The target is an XRE-family helix-turn-helix transcriptional regulator from Treponema, or possibly one domain of it.

Target sequence: MSDFWRRVDEELEYLGKNRTYLANKCEFSLTNFNLGIKRGSIPSADTAVKIAAVLGVSVEYLVNGTDNANSSKNHEEEQNQLRLYRKHSEIIKKCEELSSEKEKLLVDFLDKFSKC

Starting antibody Fv, numbered sequentially along each chain (HC marks heavy-chain residues and LC light-chain ones; unmarked residues are the target's): VH: EVQLQESGPSLVKPSQTLSLTCSVTGDSDDADDLSWIRKFPGNKLEYMGYIQDDDYVFYHPSLKSRISITRDTSKNQHYLQLSSVTTEDTATYYCANEDLAYWGEGTLVTVSA VL: DIVLTQSPATLSVTPGDSVSLSCRASQSIDNFLHWYQQKSHESPRLLIKYTSELLSGIPSRFSGSGSGTDFTLSINSVETEDFGMYFCQQNYNIPNTFGGGTKLEIK

Predicted starting complex, target first:
């Protein structure tokens, strides 16, 4: 499976969607879509644009793993922060409901839990 | 047109592994992607997981530690394994194609001592 | 998980009546809502996909409508072969989930 399709699957997992959702939103037949994945081929540019738009990422990211060949370190860090926010948005929203004291307890719990 | 048929033991003891086979006949392109669903007593349906034709799998989070979905393309068969079963796993088990348009006949599996 | 709430749990009607079955999602699922019929000792049968797309071979008395969180399966002039269980199912978010079902029974 190509890195393009691996990144597509990773973004779908992040969004909580499956390939059927993506095929439907892109107006592709699921059969043709899965055939491209099985062959490991990168899709045409117009197909890649549709896929990237549904996933909320750039075509460059799906093809190369970074958003900009000329990106600065600060820009790359900003894009990673946006991906992390999208990935964990439900947890972040729940944290906004907590008092500062409860938030500190949660952070301490997560620190201890991650080290188990 | 595709036909799906589940097979396997109808009785499994607690703590054992439930193993089922889904045999696919007919136009295999429509059934390369396959889902497993179970129906509990009381008419509750649960989507257990699926396998894609590149062997990508999804498992329902509540089952992730106990479930395995695999396939053998040379035999046109898909397999479900569910380990450490309890009486709460008693259900009718179905395989179905990706869009759930074609379902097998279902097989009742009872988990009892 | 997206919860699908079907109502009523049981609907008792006379053949010839027209009925509507409700499915309500706990969050928006666009049009990714599908309807199944299951008769005793049979496998589920897909009737409608994507809210309103009637599958080939399903009688035209069945129709689906709705969007977002509120969906309806309608049966115009119920026939005796229509009695059984009806389930809604969503594939908008993983995991795919089913509603609890509505039993359509003869009065």
């Amino acid at each position: 499976m190509s890195d393009f399709w691996r990144r597509v699957d990773e973004e779908l997992e992040y969004l909580g969607k499956n390939r059927t959702y993506l095929a439907n939103k892109c107006e592709f037949s699921l059969t043709n879509f899965n055939l491209g994945i099985k062959r490991g081929s990168i899709p045409s540019a117009d197909t890649a644009v549709k896929i990237a738009a549904v996933l909320g990422v750039s075509v460059e990211y799906l093809v190369n793993g970074t958003d900009n060949a000329n990106s600065s370190k600060n820009h790359e860090e900003e894009q990673n922060q946006l991906r992390l926010y999208r990935k964990h948005s439900e947890i972040i929203k729940k944290c906004e409901e907590l008092s500062s004291e409860k938030e500190k307890l949660l952070v301490d719990f997560l620190d201890k839990f991650s080290k188990c | 047109e595709v036909q799906l048929q589940e097979s396997g033991p109808s009785l499994v003891k607690p703590s054992q592994t439930l193993s089922l086979t889904c045999s696919v006949t007919g136009d295999s392109d429509d059934a390369d992607d396959l889902s497993w669903i179970r129906k509990f007593p009381g008419n509750k349906l649960e989507y257990m997981g699926y396998i894609q034709d590149d062997d990508y799998v999804f498992y329902h989070p509540s089952l992730k530690s106990r479930i395995s979905i695999t396939r053998d393309t040379s035999k046109n068969q898909h397999y479900l394994q569910l380990s450490s079963v309890t009486t709460e796993d008693t259900a009718t088990y179905y395989c179905a194609n990706e869009d759930l348009a074609y379902w097998g006949e279902g097989t009742l599996v009872t988990v009892s001592a | 998980d997206i919860v699908l709430t079907q109502s009523p749990a049981t609907l008792s009607v006379t053949p010839g009546d027209s009925v509507s079955l409700s499915c309500r999602a706990s969050q928006s699922i666009d049009n990714f809502l599908h309807w199944y019929q299951q008769k005793s000792h049979e496998s589920p049968r897909l009737l409608i996909k994507y809210t309103s797309e009637l599958l080939s071979g399903i009688p035209s008395r069945f129709s689906g409508s709705g969007s977002g969180t509120d969906f309806t399966l309608s049966i115009n002039s119920v026939e005796t072969e229509d009695f059984g269980m009806y389930f809604c199912q969503q594939n908008y978010n993983i995991p795919n989930t089913f509603g609890g079902g509505t039993k359509l029974e003869i009065k």

All structures and outcomes here are computed predictions, and none has been confirmed by experiment.

How does LC Y92R rate as a change to the starting design, our first baseline? Very harmful, most likely. In CDR-L3, LC Y92 lies against K17 and Y21 and hydrogen-bonds to K17 through its backbone. The mutant cannot be placed reliably on the target, but losing the ring and bringing a positive charge near a lysine could both hurt.

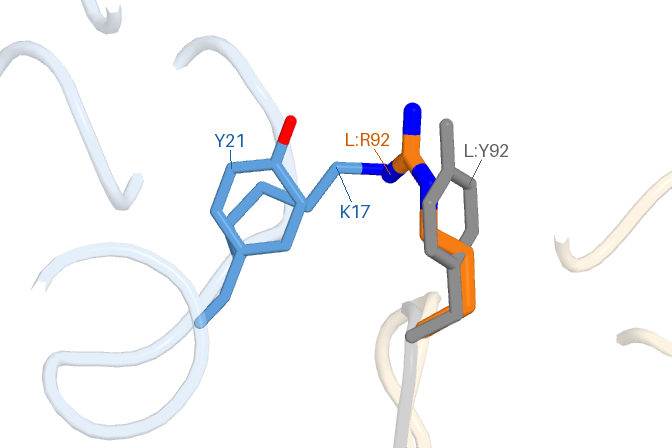
LC Y92R laid onto the baseline pose near K17 and Y21, with the old side chain gray, the new one orange and target residues blue. Each close-up shows one of several predicted models, with close polar atoms joined by dashes; the discussion ignores those that don't recur across predictions.

Would the binder bind better or worse after LC F32Y? Worse, the prediction says. LC F32, in CDR-L1, nestles against Y21, N24 and K25. Tyrosine adds only a hydroxyl, yet the mutant's pose is uncertain, suggesting little room for a polar tip here.

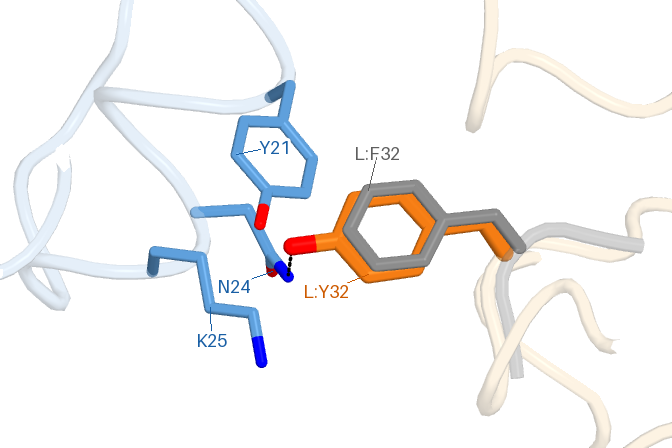
LC F32Y beside Y21, N24 and K25.

If the HC D33T + E98V mutant were made, would it lose grip on the target? No, its predicted grip stays about the same, and the baseline stands. HC D33 in CDR-H1 gives up its hydrogen bond to N34. In CDR-H3, HC E98 hydrogen-bonds to T20 and rests on L30, whereas the shorter valine only grazes them. A new contact between HC D29 and T31 may compensate.

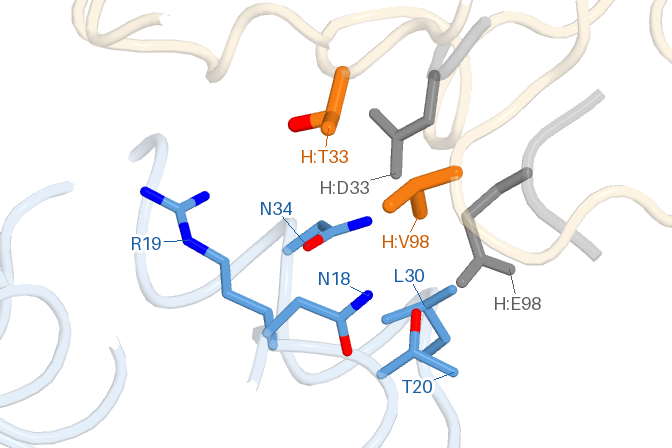
HC D33T + E98V with N18, R19, T20, L30 and N34.

How does LC I94V rate for binding? Neutral, most likely, and it is not kept. Like isoleucine, valine sits against G16, K17 and N18 and forms a backbone-to-backbone hydrogen bond with G16. The extra carbon of isoleucine appears dispensable.

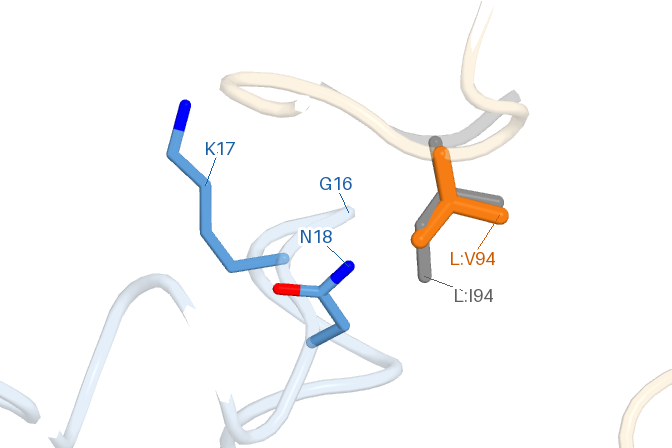
LC I94V next to G16, K17 and N18.

Would binding be better or worse after HC Y50W + E98F? Much worse, by prediction. HC Y50, in CDR-H2, only brushes N18, while HC E98 supplies a hydrogen bond to T20 that phenylalanine's side chain cannot make. No dependable pose emerges. The bulkier rings may crowd the interface, though neither replacement can be singled out.

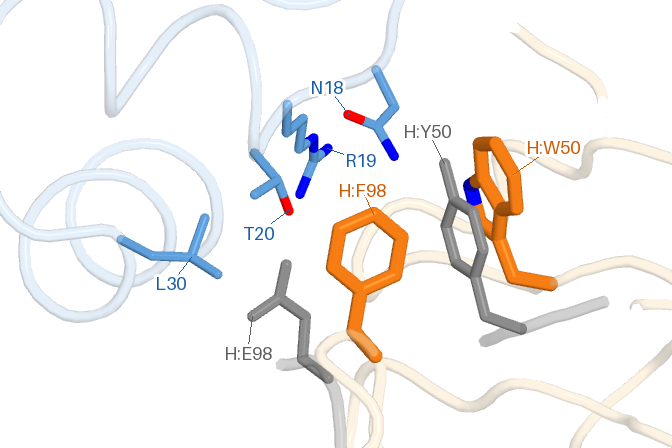
HC Y50W + E98F with N18, R19, T20 and L30.

Would HC Y50E + D54P + LC F32L loosen the binder's grip? Yes, it is expected to loosen. The mutant removes a ring near N18, the acid that pairs with R19 (while lying close to the like-charged D9), and the ring against Y21, N24 and K25. Proline may also constrain CDR-H2. With the pose unresolved, the cause could be any of these.

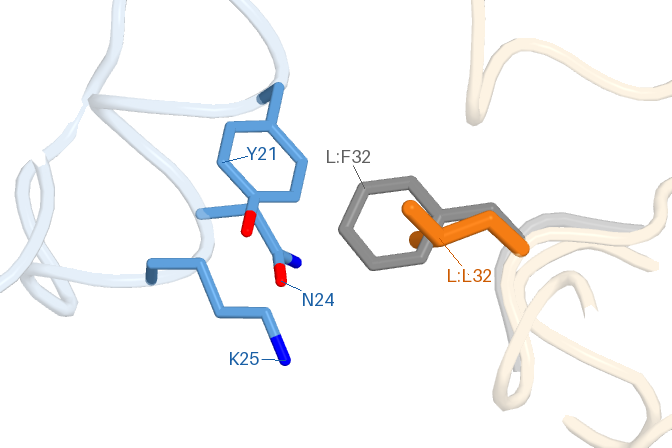
LC F32L laid onto the baseline pose beside Y21, N24 and K25.

How does LC Y50E + Y92W + I94E rate? Very harmful, in all likelihood. LC Y50, in CDR-L2, leans on N24, while LC Y92 and LC I94 cover Y21 and the G16–N18 loop. The mutant has no reliable placement. Putting charges at packing positions while enlarging a ring plausibly spoils this fit.

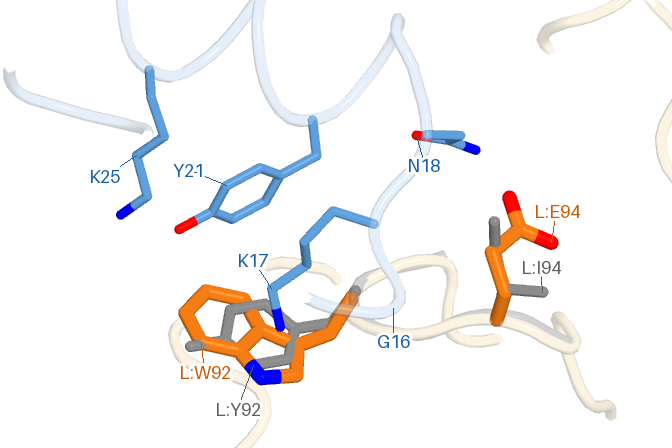
LC Y92W + I94E laid onto the baseline pose near G16, K17, N18, Y21 and K25.

Is binding better or worse with LC F32R + Y92V + N96W? Far worse, according to the prediction. Both rings that meet Y21 disappear, an arginine arrives near K25, and a large tryptophan replaces LC N96, which hardly reaches N18. Lost packing, repulsion and crowding are all candidates, since the new pose is uncertain.

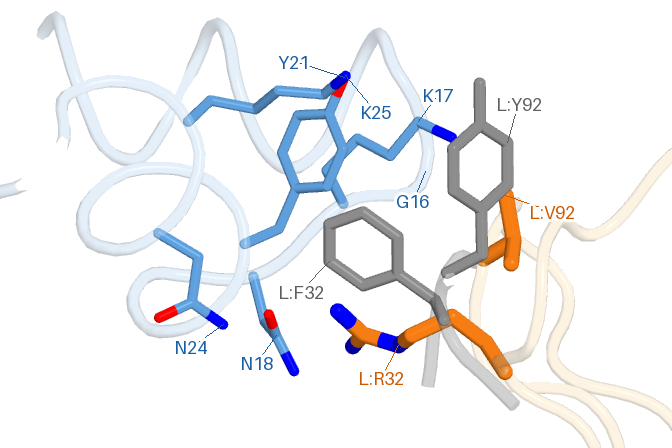
LC F32R + Y92V with G16, K17, N18, Y21, N24 and K25.

If the HC Y50R + E98D mutant were made, would it lose grip? Yes, its predicted grip loosens, and it finds no trustworthy pose. Aspartate keeps the charge of HC E98 but may fall short of T20 and L30. The arginine near N18 could equally be responsible, as it adds positive charge close to a basic stretch of the target.

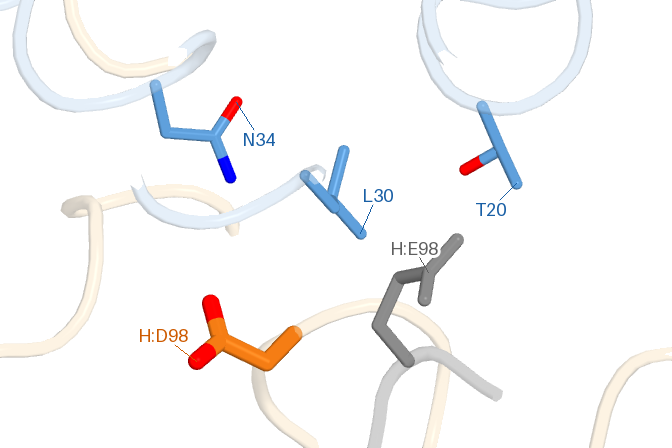
HC E98D near T20, L30 and N34.

How should HC Q52W + LC F32S + I94S be rated? Severely harmful, most likely. Tryptophan adds bulk where HC Q52 meets R19, and the serines strip side-chain surface from the patches at Y21–K25 and G16–N18. The mutant's placement is unclear, so the shares of these replacements are unknown.

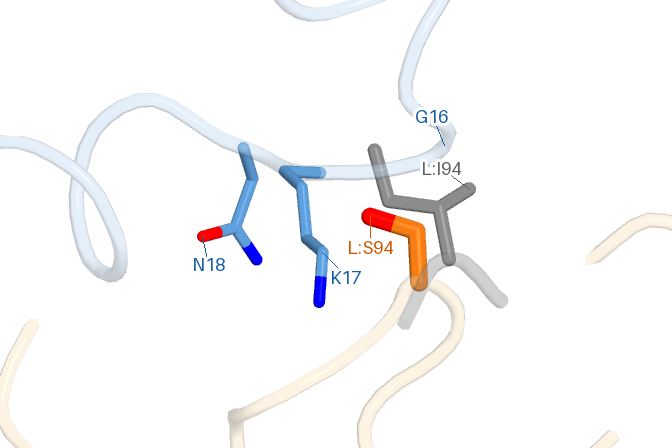
LC I94S beside G16, K17 and N18.

Would the binder do better or worse after LC Y50S? Worse, as computed. The tyrosine lies against N24, and with serine alone in its place the pose becomes doubtful. A broad ring seems useful here, offering surface that a small polar side chain cannot.

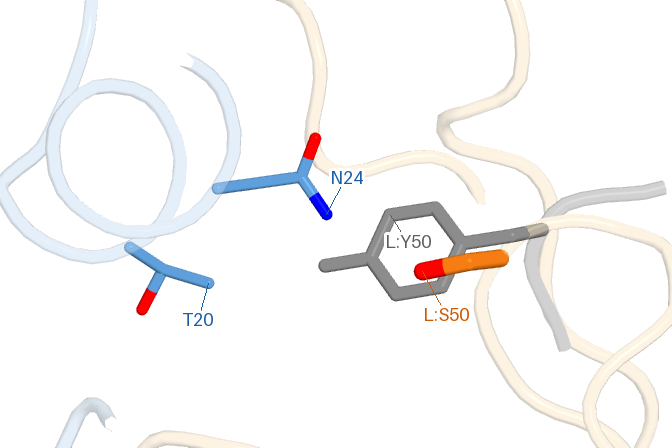
LC Y50S near T20 and N24.

Would the LC D30E mutant lose grip on the target? No, its grip is predicted to tighten, and it becomes the baseline. Both acids form a salt bridge from CDR-L1 to K25, so the contacts alone do not explain the gain. Glutamate's extra methylene may let the charges meet more comfortably.

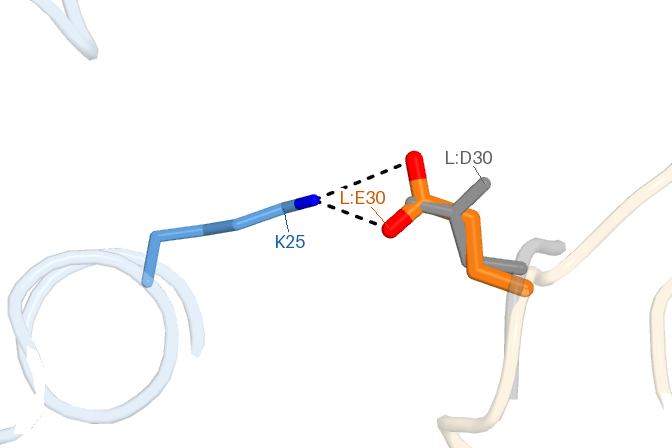
LC D30E opposite K25.

How does LC E30Y rate? Very harmful, most likely. Tyrosine cannot form the salt bridge to K25, and the mutant has no convincing pose. Taken with the aspartate and glutamate results, this suggests that negative charge matters here.

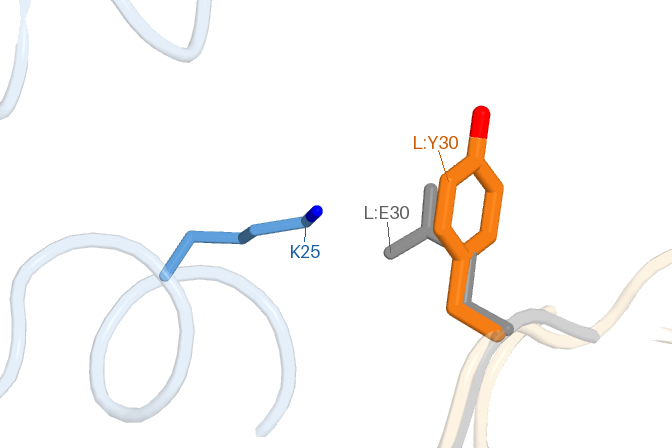
LC E30Y laid onto the baseline pose next to K25.

Would binding be better or worse after LC N93L? Neither: it should be similar, so the baseline is unchanged. LC N93 hydrogen-bonds to K17, whereas leucine rests against G16. The backbone hydrogen bond from LC Y92 to K17 also goes. The new packing may offset these polar losses.

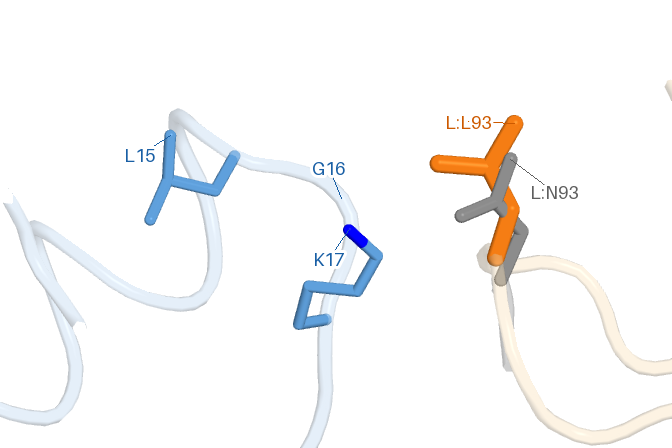
LC N93L with L15, G16 and K17.

If the HC D53T + LC I94N mutant were made, would its grip weaken? No, its predicted grip tightens greatly, and both replacements enter the baseline. HC D53 only skims N34 and K38, but threonine settles against N34, I37 and K38 and hydrogen-bonds to R19 through its backbone. LC N94 keeps the backbone bond to G16 while shedding isoleucine's packing.

Nearby, HC Y56 gains contact with D9 and HC E98 packs against T20, while R19 loses a hydrogen bond from HC Q52 and its salt bridge with HC D54. Threonine's uncharged, partly nonpolar side chain may seat CDR-H2 better, but neither replacement is tested alone.

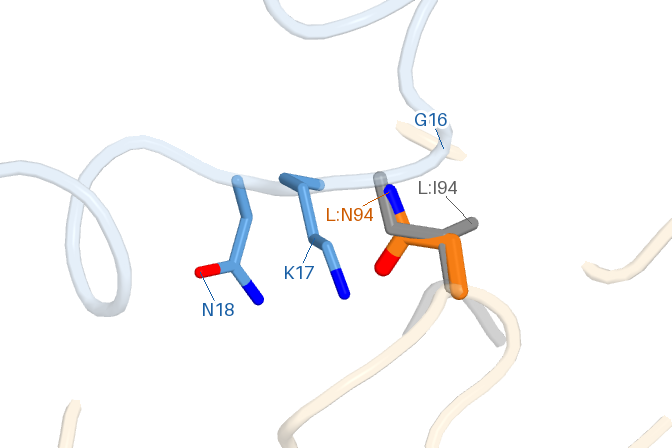
LC I94N beside G16, K17 and N18.

How does HC D32N + E98L rate for binding? Harmful, most likely. In CDR-H1, HC D32 forms a salt bridge with K38, which neutral asparagine scarcely reaches. Leucine loses the hydrogen bond to T20 and most of the contact with T20 and L30. HC T53 also leaves I37, while HC D54 returns to R19 and the like-charged D9. Since valine at HC 98 is tolerated in an earlier mutant, the lost K38 pairing is a reasonable suspect, though not an isolated one.

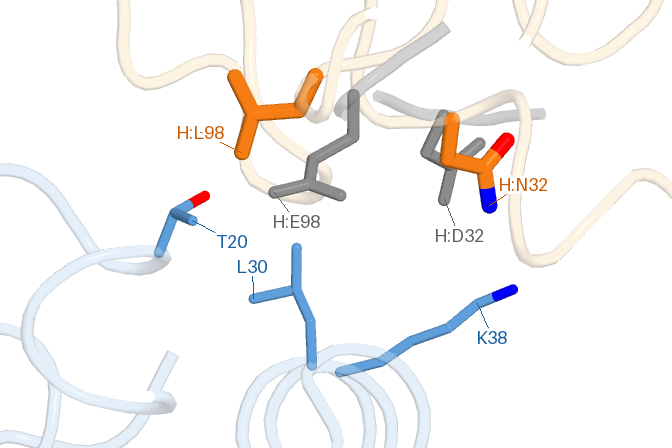
HC D32N + E98L with T20, L30 and K38.

Would the binder bind better or worse after HC D54Y + Y56G + LC Y92F? Better, by prediction, and all three are carried forward. In the baseline, HC D54 touches M1 and I37 and hydrogen-bonds to the M1 backbone. Tyrosine spreads across M1, I37 and K38 and bonds to the K38 backbone instead. Glycine abandons the contacts of HC Y56 with D9 and R19. LC F92 keeps the Y21 packing and backbone bond to K17, but no longer lies against K17.

Elsewhere, HC E98 gains a hydrogen bond to N34, HC D99 meets L30 and HC Y50 meets N18, while HC T53 draws back from N34 and I37. A ring plausibly suits the nonpolar surfaces of M1 and I37, but the gain belongs to the whole set.

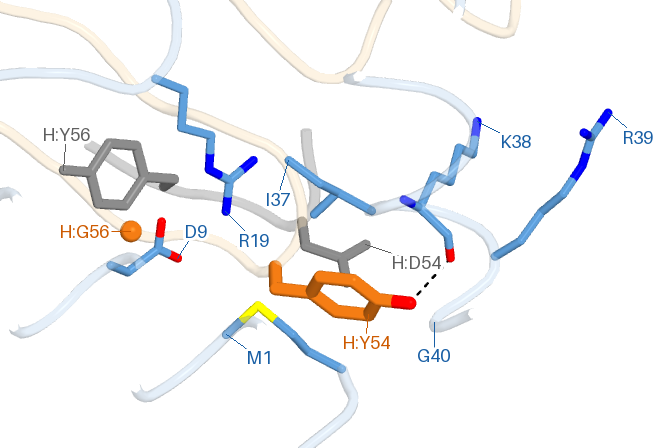
HC D54Y + Y56G with M1, D9, R19, I37, K38, R39 and G40.

Would HC Y54D + E98Y + LC F92Q cost the binder grip? Yes, its grip is expected to loosen, so the baseline stays. Aspartate pairs with R19 and still touches I37, but sits near D9 and gives up M1 and K38. HC Y98 keeps L30 while losing the hydrogen bonds to T20 and N34, and HC T53 loses its backbone bond to R19. LC Q92 preserves its contacts and adds a hydrogen bond to K17, which hints that the trouble lies in the heavy chain.

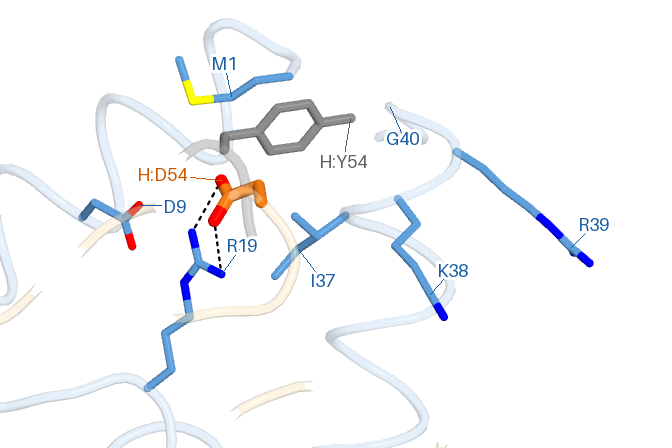
HC Y54D with M1, D9, R19, I37, K38, R39 and G40.

The best design carries HC D53T + D54Y + Y56G and LC D30E + Y92F + I94N. It is predicted to bind far better than the start, with a confidently modelled interface.

Final sequence: VH: EVQLQESGPSLVKPSQTLSLTCSVTGDSDDADDLSWIRKFPGNKLEYMGYIQTYDGVFYHPSLKSRISITRDTSKNQHYLQLSSVTTEDTATYYCANEDLAYWGEGTLVTVSA VL: DIVLTQSPATLSVTPGDSVSLSCRASQSIENFLHWYQQKSHESPRLLIKYTSELLSGIPSRFSGSGSGTDFTLSINSVETEDFGMYFCQQNFNNPNTFGGGTKLEIK

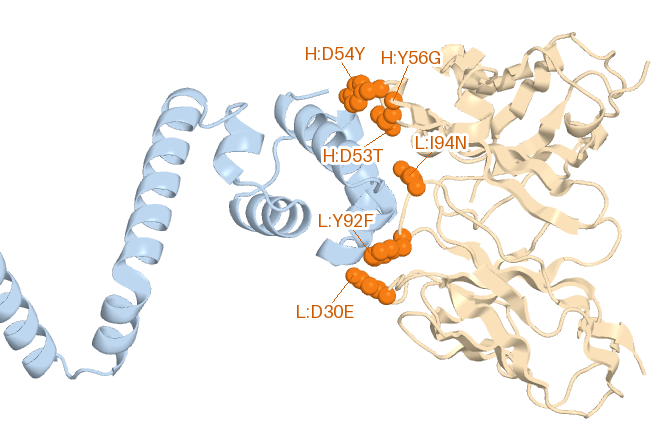
The final complex, with the target pale blue, the binder pale orange and side chains that differ from the start as orange spheres.

On the light chain, the predictions favor an acid at LC 30 for K25, preferably glutamate, backed by rings: phenylalanine at LC 32 against Y21, N24 and K25, tyrosine at LC 50 against N24, and phenylalanine or tyrosine at LC 92 against Y21. Along the G16–N18 loop, LC 94 holds on through its backbone and accepts isoleucine, valine or, in combination, asparagine. LC 93 takes asparagine or leucine.

On the heavy chain, the evidence comes from combined replacements. It favors threonine at HC 53 and tyrosine at HC 54, alongside glycine at HC 56, to engage R19, M1, I37 and K38. It also favors keeping aspartate at HC 32 for K38 and glutamate at HC 98 for T20, N34 and L30, though the latter is not indispensable.

The clearest things to avoid are arginine at LC 92, tyrosine at LC 30 or LC 32, and serine at LC 50. Every mutant that replaces HC Y50 or puts a ring at HC 98 is also predicted to bind worse, although always with other changes present.